Nanobody design against a Bacillaceae carbonic anhydrase

A tyrosine is the only aromatic residue at this site on a Bacillaceae carbonic anhydrase, where a helical patch lies beside a loop and a strand. Every structure here is a model, and every statement about binding is a prediction drawn from it rather than a measurement.

Target sequence, possibly one domain of the enzyme: MSNVVGSLTKKTIVISSINQDMQPLLPIITNRQEKDLLVLNSFGAVITQPYGCLIRNVILALYSENVDEIYLIGEKDRKVGSLDKEELLSKMKQAGVSQGTINTINYIDVVNHDVMDWLVGPSKVQDVMEKNKTFLKGHPFIPNDIPIHAYIADVDTGEYYSV

Starting nanobody: EVQLVESGGGVVQPGGSLRLSCVASRIDFSKSVFAWYRQTPGNQRDWLATIFNPDLMRYADSVKGRFTVSRDNAKNTVYLQMNSLRPEDTALYYCRDQLHQYWGQGTLVTVSS

Co-folded model of the target and the binder:
Amino acid sequence: MSNVVGSLTKKTIVISSINQDMQPLLPIITNRQEKDLLVLNSFGAVITQPYGCLIRNVILALYSENVDEIYLIGEKDRKVGSLDKEELLSKMKQAGVSQGTINTINYIDVVNHDVMDWLVGPSKVQDVMEKNKTFLKGHPFIPNDIPIHAYIADVDTGEYYSV
Amino acid sequence: EVQLVESGGGVVQPGGSLRLSCVASRIDFSKSVFAWYRQTPGNQRDWLATIFNPDLMRYADSVKGRFTVSRDNAKNTVYLQMNSLRPEDTALYYCRDQLHQYWGQGTLVTVSS
């Protein structure tokens, strides 16, 4: 009688910050139960490549789960992992990463970006959301009719707004 | 449509206490997140506190330790307990439903001798 459970439930992909304080806001912003969210986290909610692991997981979820929409939820005034490019480079060099290694990786262009810009991503969360939308909307493996919603949320106040 | 009604404002001496109430109607109260703000003339509204659920609250540094936000889901009511009040706490106090992004009308708190 009730043997159809979970397989017909719509799922929502959420790409959000690694900051755990975002977790209480995700069901609120999406208007979905936590169990119906497929959450993918990155530092600053950044997508840096159209064919990286994060996008791979989005594509697999779209075709293997009952997904009907994607949410991009960025953090206002990012509190976790906020290293600027110069500070990150300095720490990498202190740990033994040579400038020659960085130059080589840039020369062979493995990420189609300056490697430090790729690591850090955009500094403003608004630019992160716009770039993320571009990666998803322009991706040949992502259906162009799937809704993509972008929000910026404040983990302290609980305020959020669409972008 | 959502309705939020604040009450409990009034005049109090420095060091005194007040408890504000915000009664919500026409919403699924248990699913929503509520916040308190205050506003002085000529300024933007300042965030004070948010209650995400009965066990998770956030506070602005300016009121941490003096103000406590709480909720009673059975009464569809959010509270702001304000202790150790100072003259700079004089303001119009608003509650806000963060899910529906609706404001209450505000209740005035005056701290003066």

Numbering is sequential along each chain, and residues belong to the nanobody unless assigned to the target. Each variant is made from, and compared with, the best design so far, called the working design.

1. What do T50V, F52M, L56I and L99D do together? They are predicted to weaken binding greatly. In CDR2, Thr50 hydrogen-bonds to the backbone of target Thr157, Phe52 rests on target Leu25 and Gly158, and Leu56 meets target Pro24. In CDR3, Leu99 lies against target Ile28. Losing a hydroxyl and a ring while putting charge beside a hydrophobic residue could all hurt, but the variant has no reliable pose to examine.

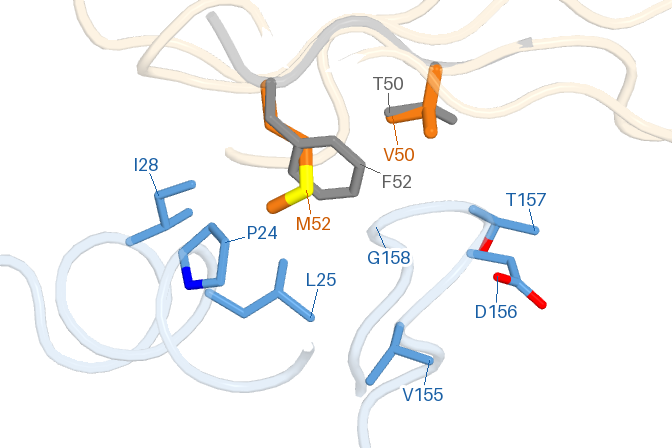
F52M and T50V on the earlier pose near target Leu25, Thr157 and Gly158, with old side chains gray, new ones orange and target residues blue. The close-ups each come from a single predicted structure, whose polar contacts are dashed; a bond that most other predictions lack is treated as absent in the text.

2. How does a variant with F52N, R58H and L99W fare? It scores far below the working design, and its placement is uncertain. Asparagine offers little of Phe52's nonpolar surface, tryptophan is much bulkier than Leu99, and histidine is a poor stand-in for CDR2's Arg58, which forms a salt bridge with target Asp21.

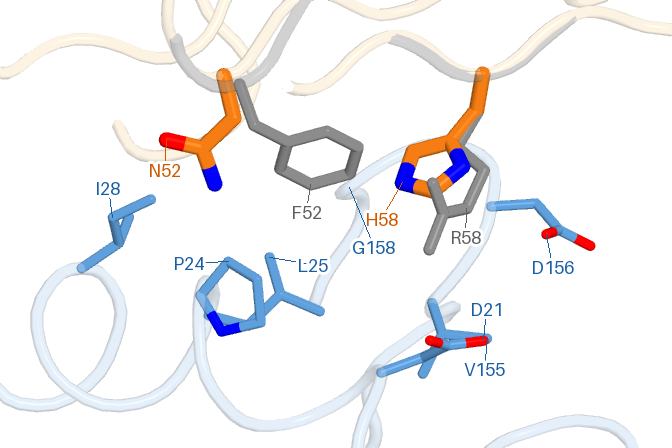
F52N and R58H on the earlier pose, with target Asp21, Leu25 and Asp156.

3. What follows from T50R, F52E, Q98T and L99Y? Predicted affinity decreases sharply, with no dependable model of the complex. Thr50 and CDR3's Gln98 both hydrogen-bond to the backbone of target Thr157, and arginine may be too long and threonine too short to take their respective places. Glutamate also brings charge toward target Leu25.

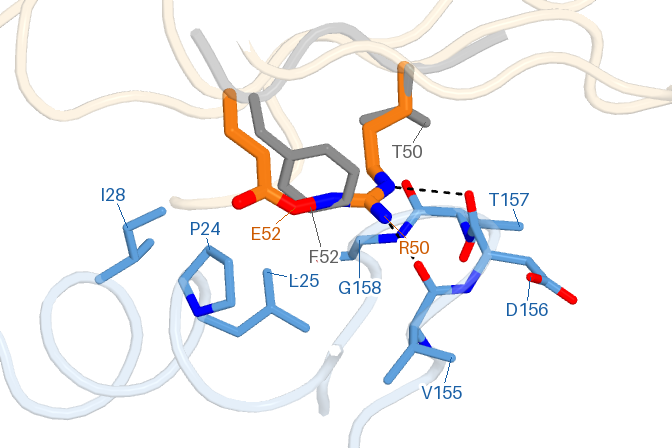
T50R and F52E beside target Leu25, Thr157 and Gly158.

4. What about R58H alone? It is predicted to be severely damaging, and leaves no trustworthy pose. Arg58 pairs with target Asp21 and leans on target Asp156. Histidine is shorter and mostly neutral, so this acidic pair probably calls for reach and a positive charge. This substitution could by itself account for variant 2.

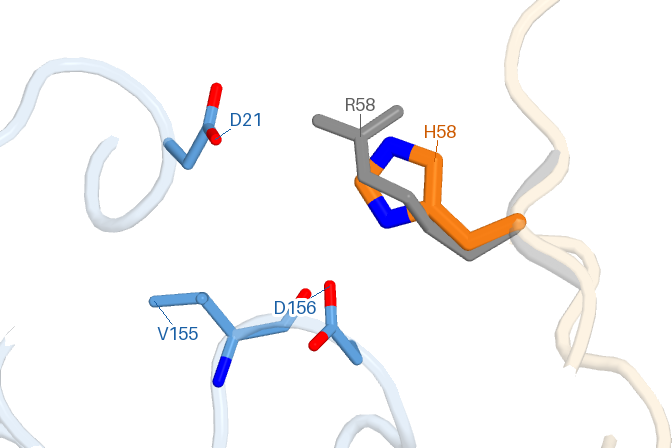
R58H on the earlier pose, near target Asp21 and Asp156.

5. How do T50R, F52S, L56I and L99F compare? The variant underperforms badly in silico and cannot be placed with confidence. The changes at 56 and 99 stay hydrophobic, but serine cannot cover target Leu25 as a ring does, and arginine may crowd target Thr157. Their effects cannot be separated.

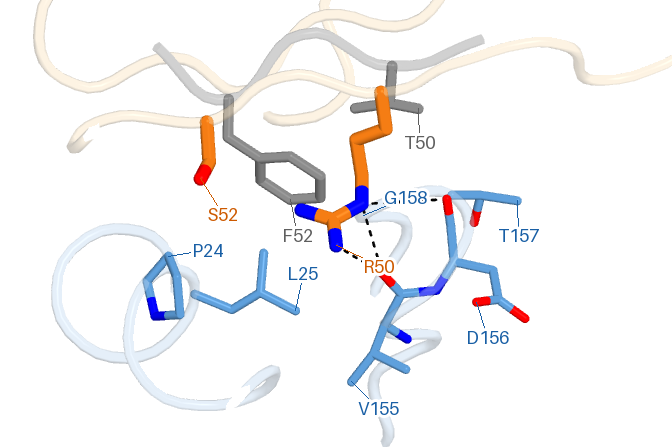
T50R and F52S with target Leu25, Asp156 and Thr157.

6. What is the effect of T50H, Q98K, L99Y and Q101I? Predicted affinity falls steeply, and the pose is unresolved. All the replaced residues hydrogen-bond to target backbone: Thr50 and Gln98 at Thr157, Leu99 and Gln101 at Tyr160. Isoleucine has no polar group to replace the amide of CDR3's Gln101, and the other substitutions may disturb the fit.

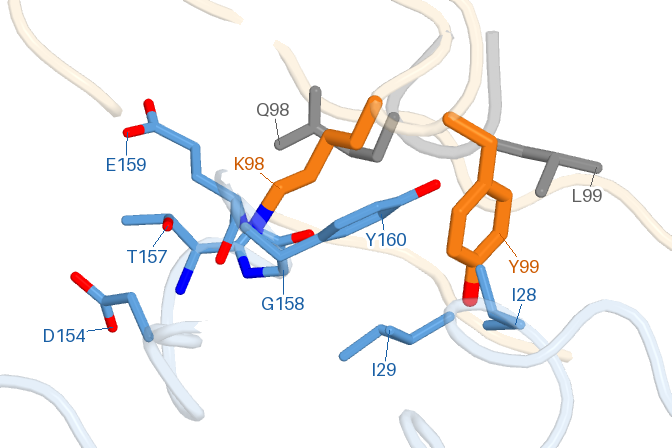
Q98K and L99Y on the earlier pose, near target Ile28, Thr157 and Tyr160.

7. Where do T50N, L99V and Q101M leave the design? It scores far lower, without a credible binding arrangement. Asparagine changes the shape presented to target Thr157, valine has less reach toward target Ile28, and methionine lacks Gln101's amide. Any of these could contribute.

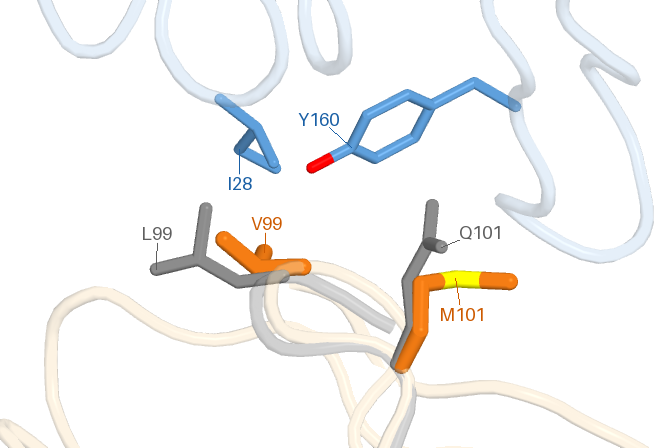
Q101M and L99V on the earlier pose, beside target Ile28 and Tyr160.

8. What happens with V33I, N53T and P54N? They are predicted to strengthen binding, and all are carried forward. In CDR1, Ile33 sits against target Ile28 as valine did. In CDR2, Thr53 makes no lasting contact, while Asn54 grazes target Pro24 and Leu56 stops packing there. Replacing proline may let the loop settle differently, but the contacts do not clearly explain the gain.

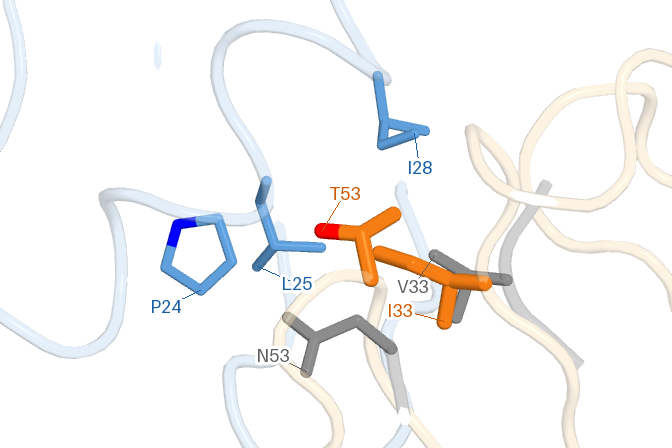
V33I and N53T with target Pro24, Leu25 and Ile28.

9. How does the design respond to S32N, D55N and L99R? The set is predicted to be highly damaging, and no reliable pose emerges. Ser32 in CDR1 only brushes target Ile28, and Asp55 in CDR2 has no steady partner. Leu99 has the most contact to lose, but that alone does not make arginine the cause.

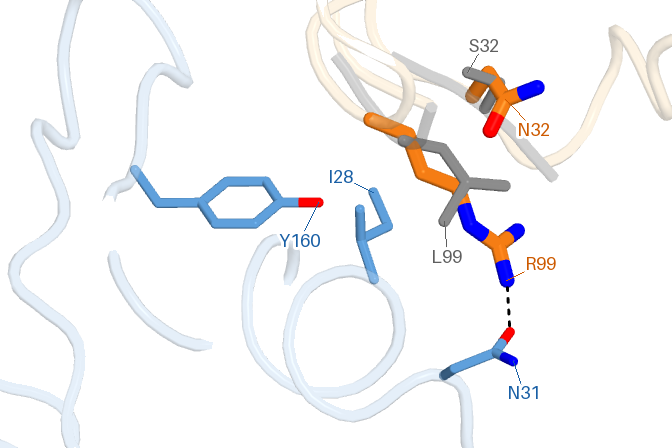
L99R and S32N near target Ile28, Asn31 and Tyr160.

10. What does R58K do? Predicted affinity increases, and the substitution joins the working design. Like arginine in the preceding model, lysine forms salt bridges with target Asp21 and Asp156. Elsewhere, Ile33 now reaches target Leu25 and Asn54 settles against target Pro24. The slimmer side chain may keep the charge pairing while letting the surfaces fit more closely.

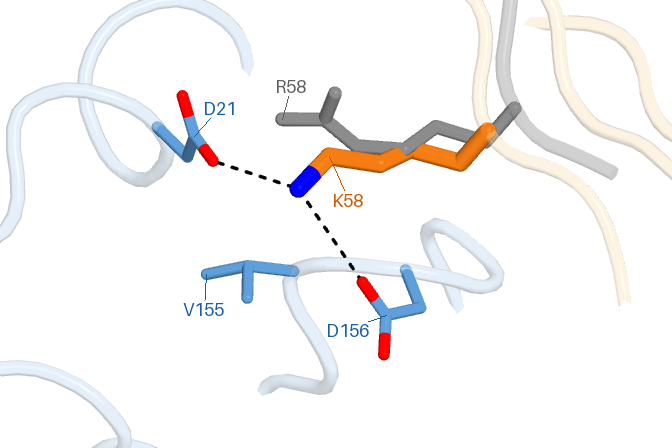
R58K beside target Asp21, Val155 and Asp156.

11. What comes of K31A, S32D, L56K and L99R? This variant outperforms the working design in silico and replaces it. Lys56 packs and forms a salt bridge with target Asp21, which leucine only grazed. Arg99 keeps leucine's contacts with target Ile28 and Tyr160 and adds a hydrogen bond to target Asn31. CDR1's Ala31 and Asp32 stay peripheral, while Gln98 and Gln101 lose some contact with target Tyr160. The new polar pairings plausibly help, and L99R, also present in variant 9, evidently can be accommodated.

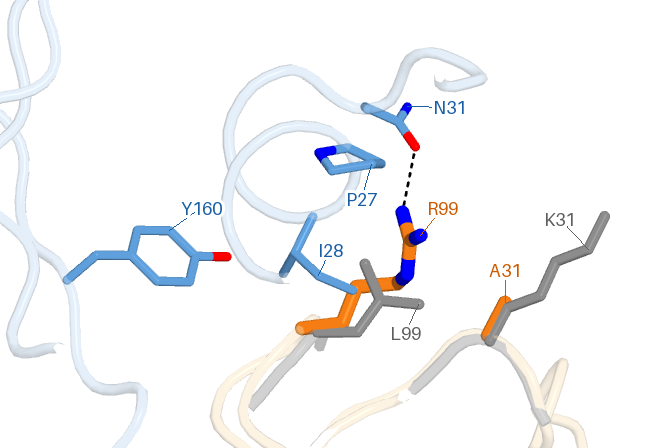
L99R and K31A with target Pro27, Ile28, Asn31 and Tyr160.

12. How do A35I, K56R and R99K perform? They are predicted to weaken binding substantially. Lys99 still meets target Ile28 but loses the hydrogen bonds to target Asn31 and Tyr160. Arg56 keeps the salt bridge to target Asp21 without the packing. CDR1's Ile35 skims target Thr157 through Glu159, where alanine only brushed Thr157. Its bulk may shift that stretch, since Thr50 loses its bond to target Asp156 and Gln98 switches from target Thr157 to Gly158.

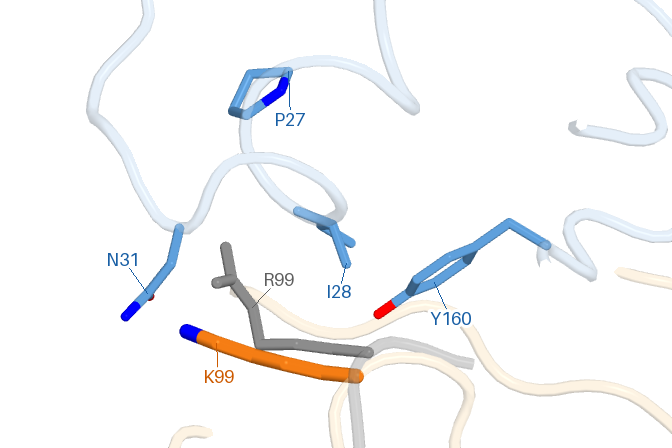
R99K near target Ile28, Asn31 and Tyr160.

13. What results from I33V, F52V, Q98H and R99T? The variant scores far below the working design, with no convincing pose. Smaller side chains at 33, 52 and 99 could leave target Pro24, Leu25 and Ile28 poorly covered. Histidine may also miss Gln98's hydrogen bond to target Thr157.

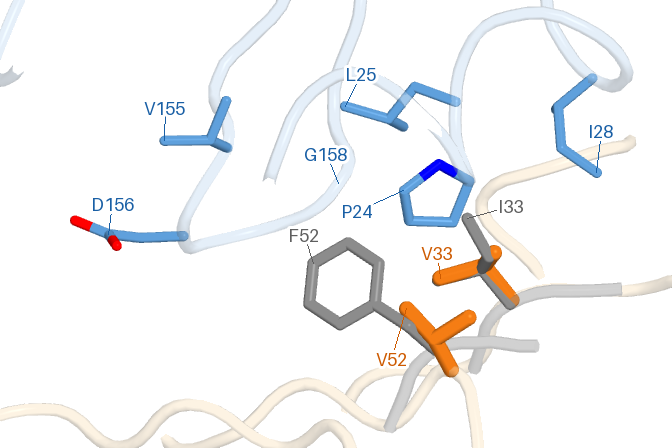
F52V and I33V on the earlier pose, with target Pro24, Leu25 and Ile28.

14. What does D32M change? Predicted affinity decreases sharply. Asp32 only grazes target Ile28, and methionine makes no steady contact, so the direct contacts explain little. The effect may run through loop shape, as Ile33 loses target Leu25 and Gln101 loses its bond to the backbone of target Tyr160.

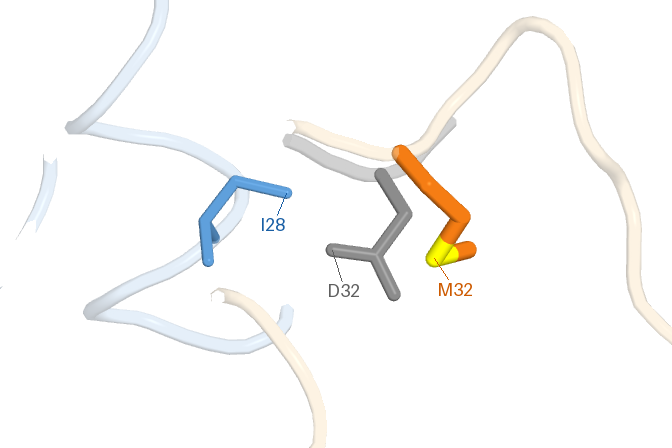
D32M beside target Ile28.

15. How do A31Y, F52I and R96K fare? They underperform in silico. Tyr31 remains marginal, and Ile52 holds target Pro24 and Leu25 but not Gly158, which Ile33 picks up in place of Leu25. CDR3's Lys96 forms a salt bridge with target Glu159, which arginine only brushed, and Arg99 gains a bond to the backbone of target Ile28. However, framework Tyr37 loses its hydrogen bond to target Glu159, and Lys56 its salt bridge. The losses appear to outweigh the gains.

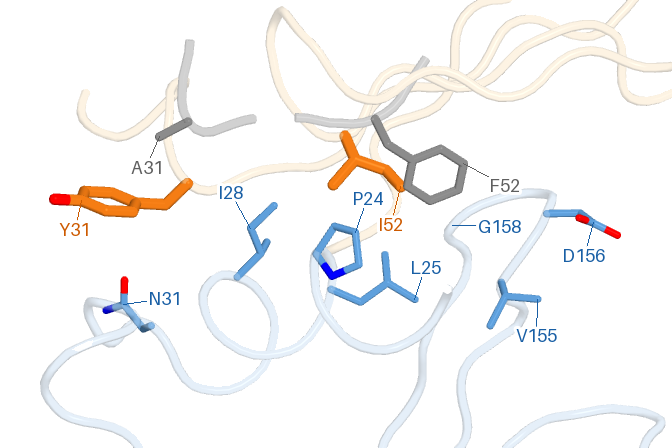
F52I and A31Y with target Pro24, Leu25, Ile28 and Gly158.

16. What is the outcome of A31K, K56L and R99V? They are predicted to weaken binding. Lys31 is as peripheral as alanine. Leu56 lies against target Asp21 but cannot pair with its charge, and Val99 keeps target Ile28 and Tyr160 but cannot hydrogen-bond to target Asn31. Ile33 also loses its packing. The result fits a role for the polar pairings of variant 11, without isolating either.

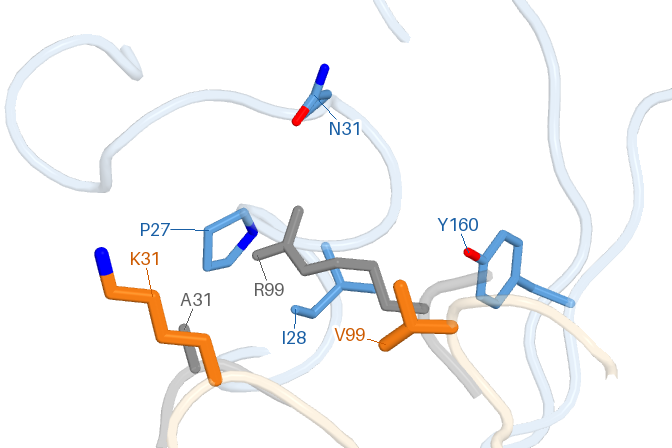
R99V and A31K near target Ile28, Asn31 and Tyr160.

17. What do D28I, D55G and H100Y bring? They are predicted to be tolerated, scoring about level, and are not adopted. These positions, one in each CDR, make no steady target contact before or after. Gln98 gains a hydrogen bond to target Tyr160 as Gln101 loses one, perhaps an even trade.

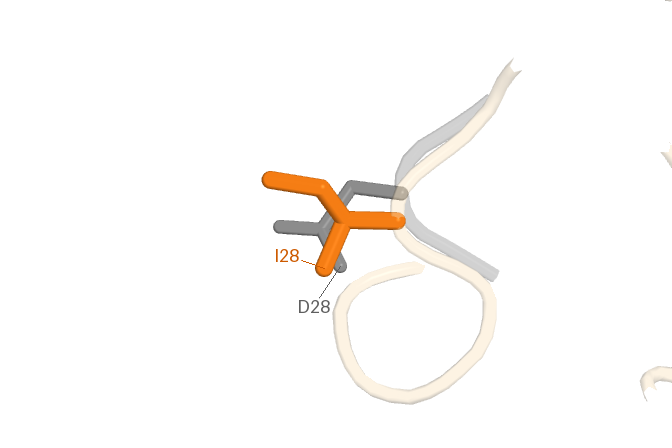
D28I, with no target residue close enough to be drawn.

18. What about I33V alone? Predicted affinity is essentially unchanged, and the working design keeps isoleucine. Valine retains target Ile28 and gives up target Leu25, so that extra contact seems to matter little here. This also cautions against crediting V33I for variant 8.

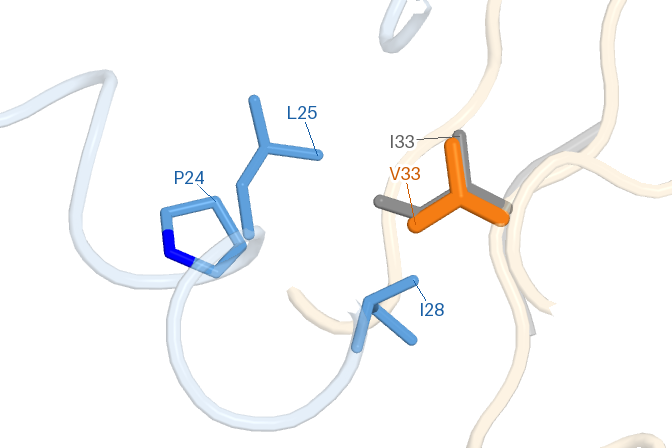
I33V with target Pro24, Leu25 and Ile28.

The best design overall is variant 11, which carries V33I, N53T, P54N, R58K, K31A, S32D, L56K and L99R. It scores far above the starting nanobody, and its interface is modelled with confidence.

Final sequence: EVQLVESGGGVVQPGGSLRLSCVASRIDFSADIFAWYRQTPGNQRDWLATIFTNDKMKYADSVKGRFTVSRDNAKNTVYLQMNSLRPEDTALYYCRDQRHQYWGQGTLVTVSS

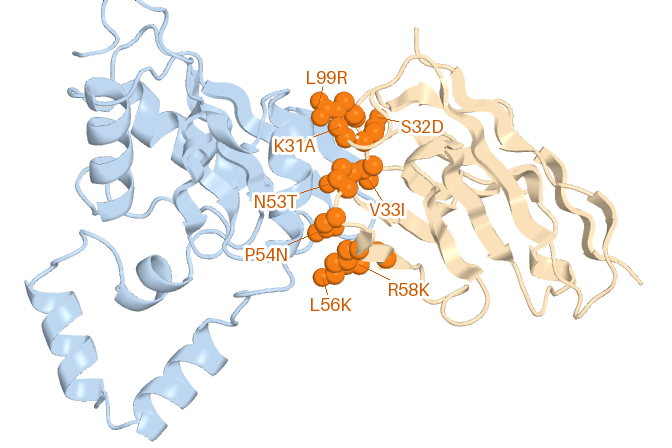
The final complex, with the target pale blue, the binder pale orange and side chains that differ from the start as orange spheres.

The predictions favor long, positively charged side chains facing target Asp21 and Asp156: lysine at 58, where the evidence is most direct, and probably at 56. On the target's helical patch of Pro24, Leu25 and Ile28, they favor nonpolar cover from Phe52 and either isoleucine or valine at 33. Arginine suits 99, lying along target Ile28 while its polar tip reaches target Asn31. The target's Asp156 to Tyr160 stretch takes backbone hydrogen bonds from Thr50, Gln98, Arg99 and Gln101, supported by framework Trp47 against target Asp156 and Thr157 and by Tyr37 at target Glu159.

The clearest things to avoid are histidine at 58 and methionine at 32. Every variant that replaces Thr50, Phe52, Gln98 or Gln101 also scores lower, though always alongside other substitutions, so the predictions favor keeping them and varying positions away from the interface, such as 28, 55 and 100.